A helical minibinder against a Saccharibacillus Ni2+-binding GTPase

The surface we are looking at is a long, mostly helical stretch of a Ni2+-binding GTPase from Saccharibacillus, possibly one domain of the protein. Leucines run down its middle, and charged side chains line its edges and loops. Our 86-residue minibinder lay along it as two helices joined by a turn.

Here is the target: MSEHQADDAERLERLRTRVELESGEAEWLEGLLNRLAETEAQNKRLREALLKANGRKPTMSTKLRDALYE

And here is the starting binder: SSREERLRELRSILDELEAGIDRKEEEIAATKRLIENMAEESPGDEEMMRELEAYLAEIEAASAALAEIRAGYEVLDAKVAKLEAQ

The predicted pose of the binder on its target:
């Protein structure tokens, strides 16, 4: 679990005590933040896998290297 | 007021969500370009092509999930905008 997810959960807990959103809506927002963080983790794993796959070749394309390190 | 401070904090969280969505859309597009370039550079490598097809399916699923997150963001953004107008 990333520190970003833990920080977001803490911020949303503070909002629940302020009663600006109905409890279902606050839970929904927390869910969106969690899903976004999961997408980030999945993308990071995917990019790392692609880098390893490309590294099995004798040379790395300059285009590929530039795209990986943006 | 206290209400105004709470709405500002809620708006801040939504703005961070939107910025995160935008950043992930760019990352997804870049990853798709990477997959396409690797496929173009590896003609005839059947194992590599199978791996890239699997990665492409993963990135397409991520793109669909991100679109759902943005749709939810838009609903909550509209709700918060109404609260801010009250």
């Amino acid at each position: 679990m990333s520190e970003h997810q833990a920080d977001d959960a803490e911020r949303l807990e503070r909002l629940r005590t302020r009663v600006e959103l109905e409890s279902g809506e606050a839970e929904w927002l927390e869910g969106l933040l969690n899903r976004l963080a999961e997408t980030e983790a999945q993308n990071k794993r995917l990019r790392e896998a692609l880098l390893k796959a490309n590294g099995r070749k004798p040379t790395m394309s300059t285009k590929l290297r530039d795209a990986l390190y943006e | 007021s206290s209400r105004e401070e709470r709405l500002r904090e809620l708006r801040s969280i939504l703005d961070e969500l939107e910025a995160g969505i935008d950043r992930k859309e760019e990352e997804i597009a870049a990853t798709k370009r990477l997959i396409e370039n690797m496929a173009e550079e590896s003609p005839g490598d059947e194992e590599m092509m199978r791996e890239l097809e699997a990665y492409l399916a993963e990135i397409e699923a991520a793109s669909a999930a991100l679109a759902e997150i943005r749709a939810g963001y838009e609903v909550l953004d509209a709700k918060v905008a109404k609260l801010e107008a009250q």

Nobody made or tested these binders, so every structure and binding effect is a prediction. Each mutant was built on the best design so far, which I will call the baseline, and compared with it. Replacements always refer to the binder.

1. We begin with L34A and E41P, which made predicted binding far weaker. In the binder's first helix, L34 had rested against target L50, L64 and L68, while E41 had formed a salt bridge with target K57 and a hydrogen bond with S61. The mutant could not be placed reliably. Alanine offers less hydrophobic surface, and proline removes the charge and disrupts helices, so either could have contributed.

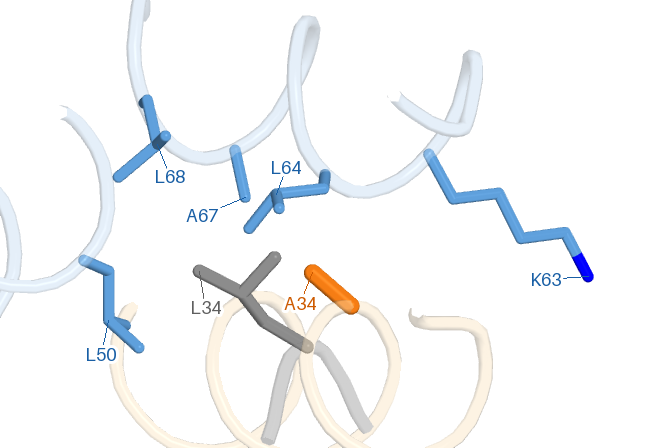
L34A near target L50, L64 and L68, with the old side chain gray, the new one orange and target residues blue. Only one of the repeated predictions is pictured each time, with dashes for its possible hydrogen bonds; the text goes by what most predictions agree on, which may be fewer bonds.

2. With R6I and S12E, predicted binding was weaker. Early in the first helix, R6 had paired with target E20 and hydrogen-bonded to the backbone of R18, and S12 had hydrogen-bonded to target R11. Isoleucine cannot make such polar links, but without a trustworthy structure I cannot assign the loss.

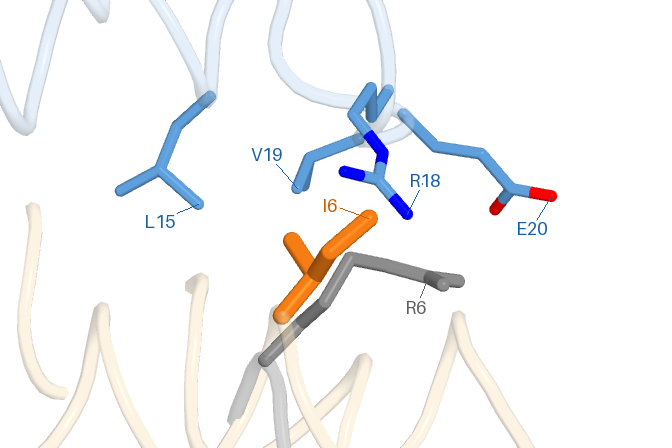
R6I beside target L15, R18, V19 and E20.

3. The pair E9D and I13Y weakened predicted binding. Binder E9 had bridged to target R14 and R18, and I13 had nestled against target R11 and L29. The new arrangement was uncertain. Perhaps aspartate fell short of the arginines, or tyrosine was too bulky for the site.

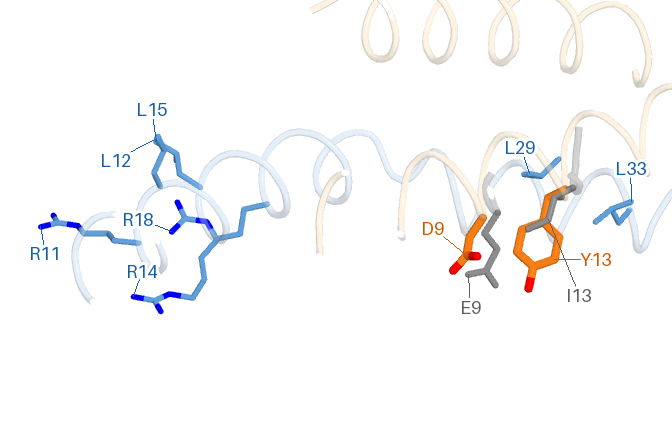
I13Y and E9D among target R11, R14, L15, R18 and L29.

4. Next came R3Y and L34W, and predicted binding hardly moved, so the baseline stayed. Binder R3 had only grazed target E20, and tyrosine found no lasting partner. Tryptophan kept target L50 and exchanged L64 and L68 for L51, which suggests that one hydrophobic contact could stand in for another here.

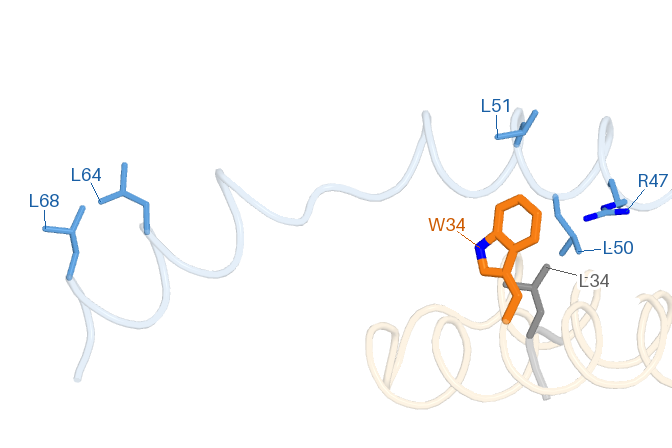
L34W with target L50, L51, L64 and L68.

5. For E41H with E51D, the prediction was weaker binding. Both binder glutamates had faced positive target residues, E41 meeting K57 and E51, on the second helix, meeting R56. No dependable complex emerged. Histidine is mostly neutral and aspartate is shorter, so either salt bridge may have suffered.

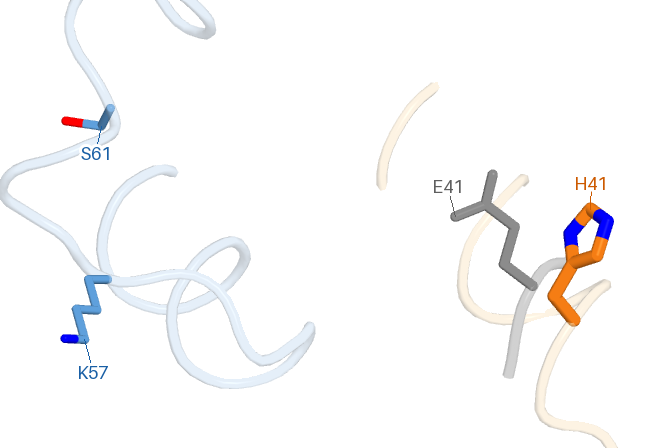
E41H beside target K57 and S61.

6. Introducing R6K and E51K gave weaker predicted binding. Lysine preserved the positive charge facing target E20, but at binder position 51 it reversed the charge facing target R56. Repulsion there is plausible, although the binder's placement was too uncertain to show it.

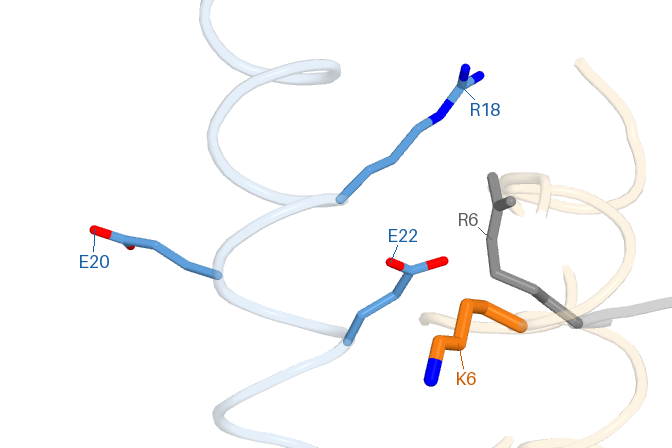
R6K near target R18, E20 and E22.

7. Predicted binding was weaker with L7K and E9K. Binder L7 had merely brushed target E20, whereas E9 had paired with target R14 and R18 and leaned on L15. Neither lysine held a steady contact, and farther along, binder E41 lost its bridge to target K57 while S42 gained a hydrogen bond to it. A positive charge probably suited the target's arginines poorly.

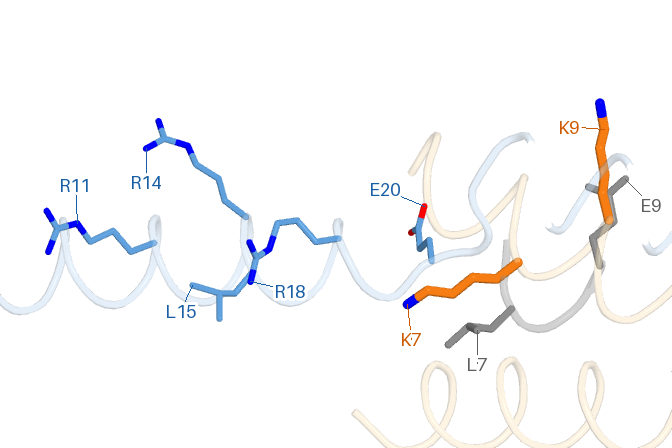
E9K and L7K with target R14, L15, R18 and E20.

8. The mutant carrying R6E and I13M was predicted to bind more weakly. Glutamate put a negative charge where arginine had paired with target E20, and flexible methionine replaced a branched side chain against target R11 and L29. Either might have been costly, but there was no reliable structure to inspect.

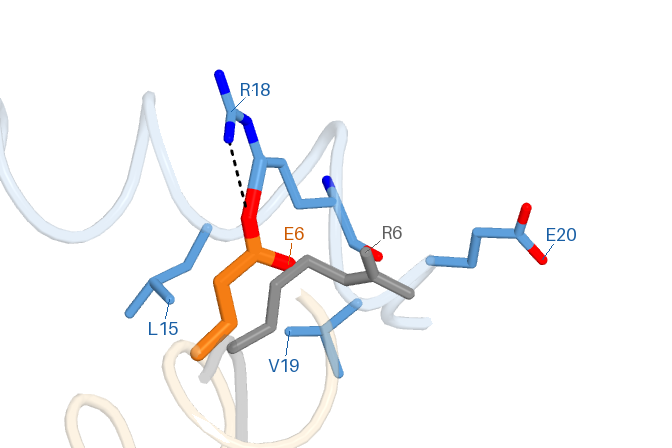
R6E alongside target L15, R18, V19 and E20.

9. Then came L17I and L34M, with weaker predicted binding. Each binder leucine had met a cluster of target leucines: L32, L33 and L36 for position 17, and L50, L64 and L68 for position 34. The mutant's placement was unresolved. Since both replacements stayed hydrophobic, I suspect that shape mattered.

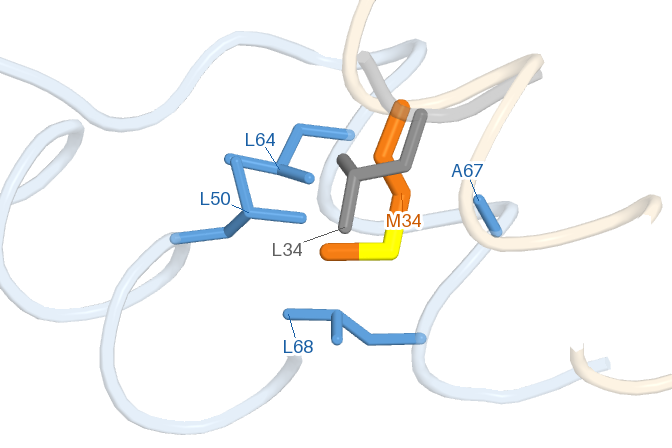
L34M among target L50, L64, A67 and L68.

10. Combining I13F with I59E left predicted binding weaker. Binder I13 had touched target R11 and L29, and I59, on the second helix, had covered target L46. A rigid ring may have crowded the first site, or a charge may have been unwelcome at the second. No convincing complex settled the question.

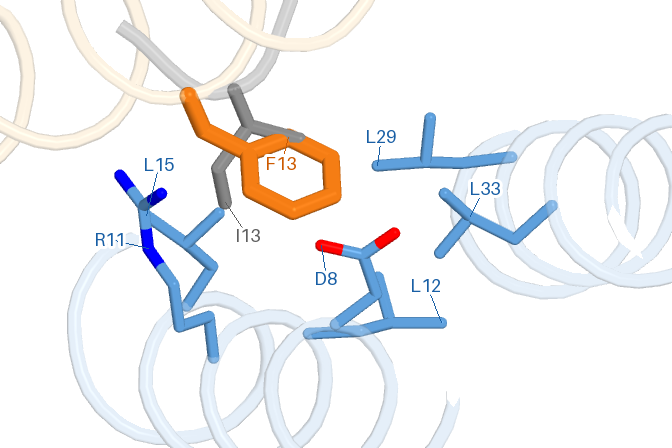
I13F amid target R11, L12, L29 and L33.

11. With E16N and N37A, predicted binding was stronger, and this mutant became the baseline. Binder E16 had bridged to target R11 but also sat near the negative D8, and asparagine held no steady contact. Binder N37 had scarcely reached target K63, whereas alanine settled against L64. Binder R33 and E40 gained salt bridges to target E70 and K63, respectively, although binder R23 lost its bridge to target E40. Relieved repulsion and the new contacts could both have helped.

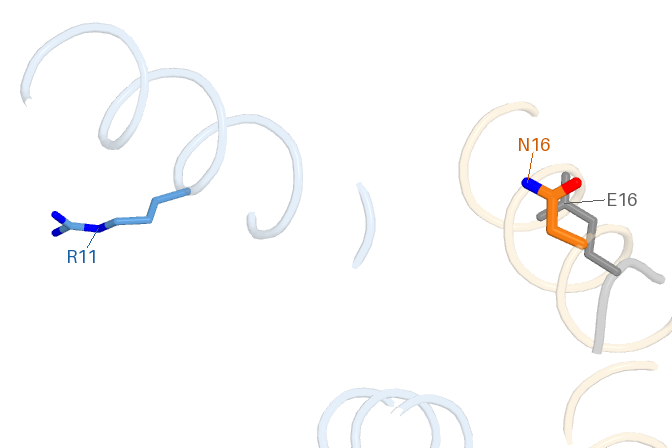
E16N next to target R11.

12. On that baseline, G20Y and I69L made predicted binding far weaker. Binder G20, in the first helix, had lain just within reach of target L36, and I69, in the second, had fitted against target L32, R35 and L36. The mutant had no reliable placement. Tyrosine may have needed room that glycine did not, though the reshaped side chain at position 69 could also have mattered.

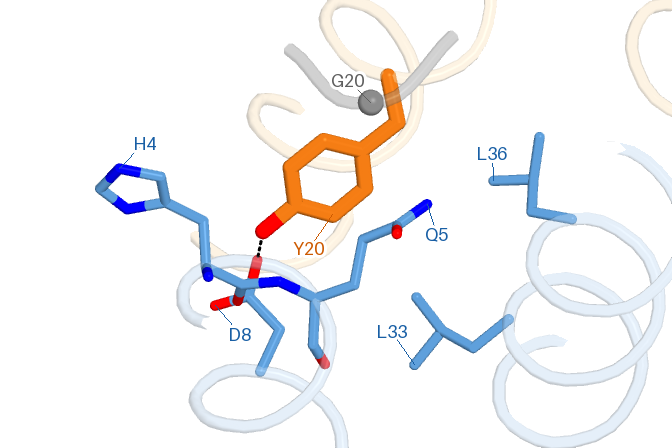
G20Y near target Q5, D8, L33 and L36.

13. G20M together with E40W gave much weaker predicted binding. Tryptophan removed the binder charge that had paired with target K63, and methionine added bulk near target L36. I have no dependable structure here, but both enlargements of G20 accompanied large losses, hinting at a tight approach between the helices.

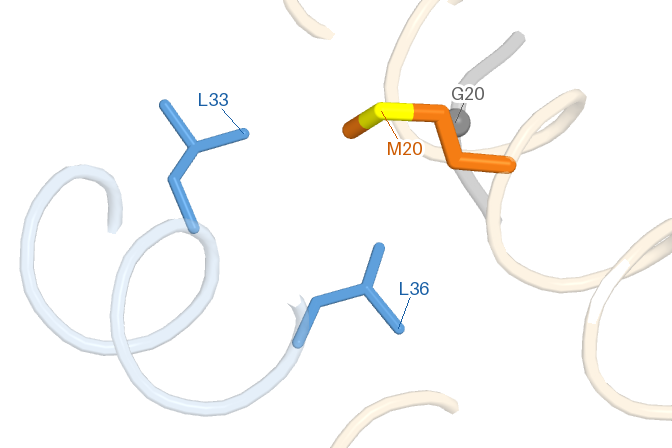
G20M beside target L33 and L36.

14. The replacements I59N and A65E strengthened predicted binding, and both were carried forward. On the second helix, asparagine kept isoleucine's contact with target L46. Binder A65 had only skimmed target R35 and T39, whereas glutamate formed a salt bridge with R35. Binder I13 also picked up target L33. The added charge pair is an appealing explanation, but neither replacement was tried alone.

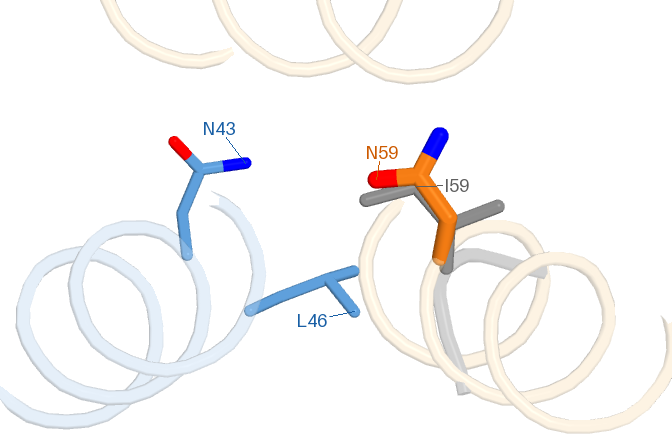
I59N with target N43 and L46.

15. Predicted binding was about the same with R6I and L34I, so neither was kept. Binder position 6 traded its bridge to target E20 for packing against R18 and V19, and binder R3 took over the bridge. Isoleucine at position 34 retained target A67 and L68 but lost L50. Gains and losses apparently balanced.

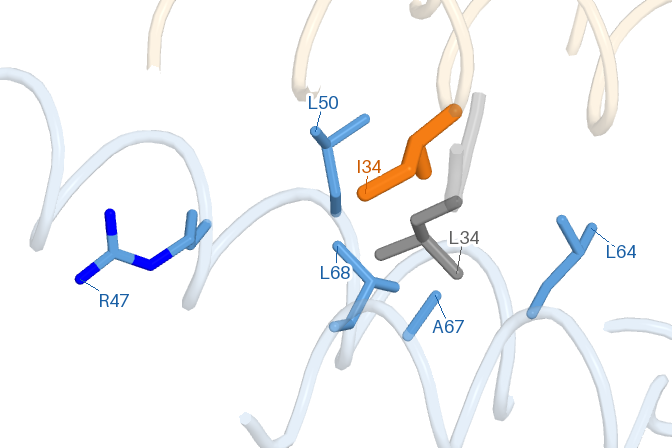
L34I near target L50, L64, A67 and L68.

16. L34A and M48I left predicted binding essentially unchanged, and the baseline stood. Alanine kept target L68 but gave up L50 and A67, while binder position 48 let go of target A53. Binder E41 regained its bridge to target K57. This tolerance of alanine points toward proline as the problem in the first mutant, although the baseline had since changed.

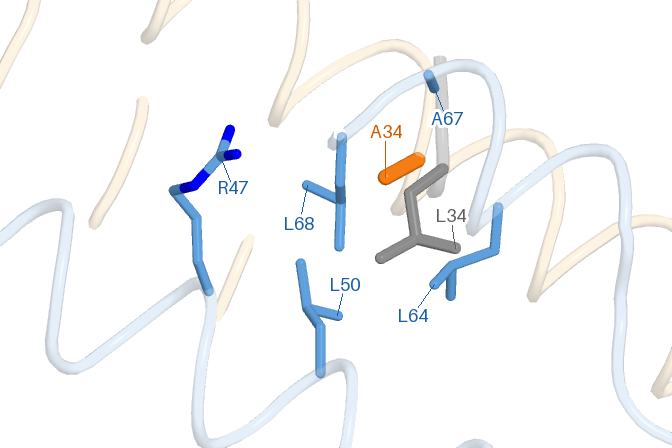
L34A facing target L50, L64, A67 and L68.

17. For L17I with M38Y, predicted binding was far weaker. Isoleucine kept target L33 but exchanged L32 and L36 for L29. Tyrosine retained target L50, N54 and L64, lost A53 and hydrogen-bonded to the backbone of L50. These contacts hardly explain so large a drop. Both mutants containing L17I lost ground, however, so its different branching may have fitted the target's leucines badly.

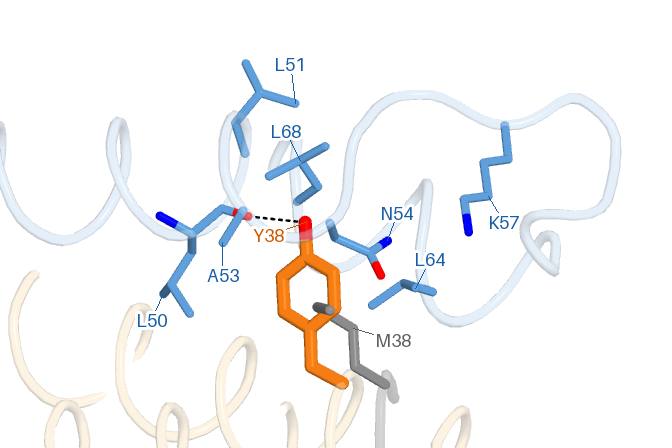
M38Y among target L50, A53, N54 and L64.

18. R6A and K24T produced stronger predicted binding and a new baseline. Alanine rested against target R18, giving up arginine's contacts with T17 and E20, while binder R3 bridged to E20. Threonine kept lysine's contacts with target L36 and E40. Binder L7 and L10 gained packing against target V19 and L15, respectively. Smaller side chains may have let the first helix settle better, though I cannot separate their contributions.

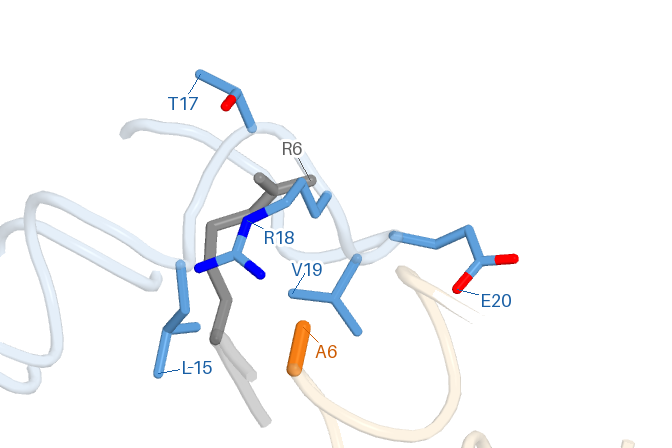
R6A beside target T17, R18, V19 and E20.

That mutant was the best overall, with far stronger predicted binding than the start and a confidently modelled interface. It carried R6A, E16N, K24T, N37A, I59N and A65E.

Here is its sequence: SSREEALRELRSILDNLEAGIDRTEEEIAATKRLIEAMAEESPGDEEMMRELEAYLAENEAASAELAEIRAGYEVLDAKVAKLEAQ

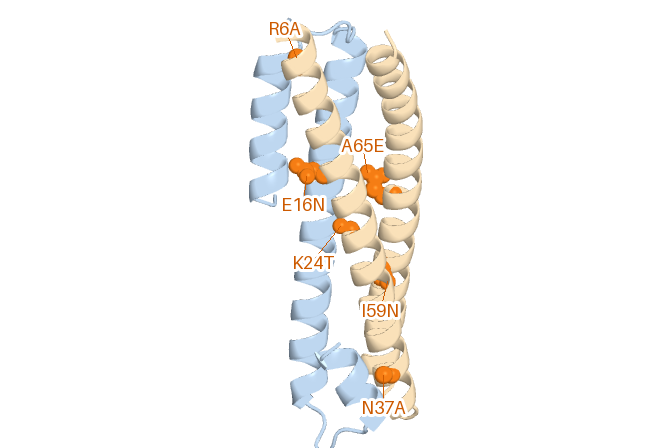
The whole final complex, with the target pale blue, the binder pale orange and side chains that differ from the start as orange spheres.

So what did this target want? The predictions favored a hydrophobic stripe along its leucines. In the final model, binder L10, I13, L17, I69 and L76 covered the leucines from target L12 to L36, while binder I35, M38 and Y55 gathered around target L50. Binder position 34 was more forgiving, accepting alanine, isoleucine or tryptophan in mutants with little predicted change.

Around that stripe, the predictions favored complementary charges: binder R3 against target E20, E9 against R11, R33 against E70, E40 against K63, E41 against K57, E51 against R56, and E65 and E68 against R35. They also favored small side chains at binder positions 6, 24 and 37, and neutral asparagines at 16 and 59, which in the final model hydrogen-bonded to target D8 and N43, respectively.

As for what to avoid in the binder, the predictions argued against bulk at G20, isoleucine at 17, aromatic rings or methionine at 13, and shortening or losing the glutamates at 9, 41 and 51, especially with proline at 41. Because the replacements all came in pairs, each of these preferences remains an inference.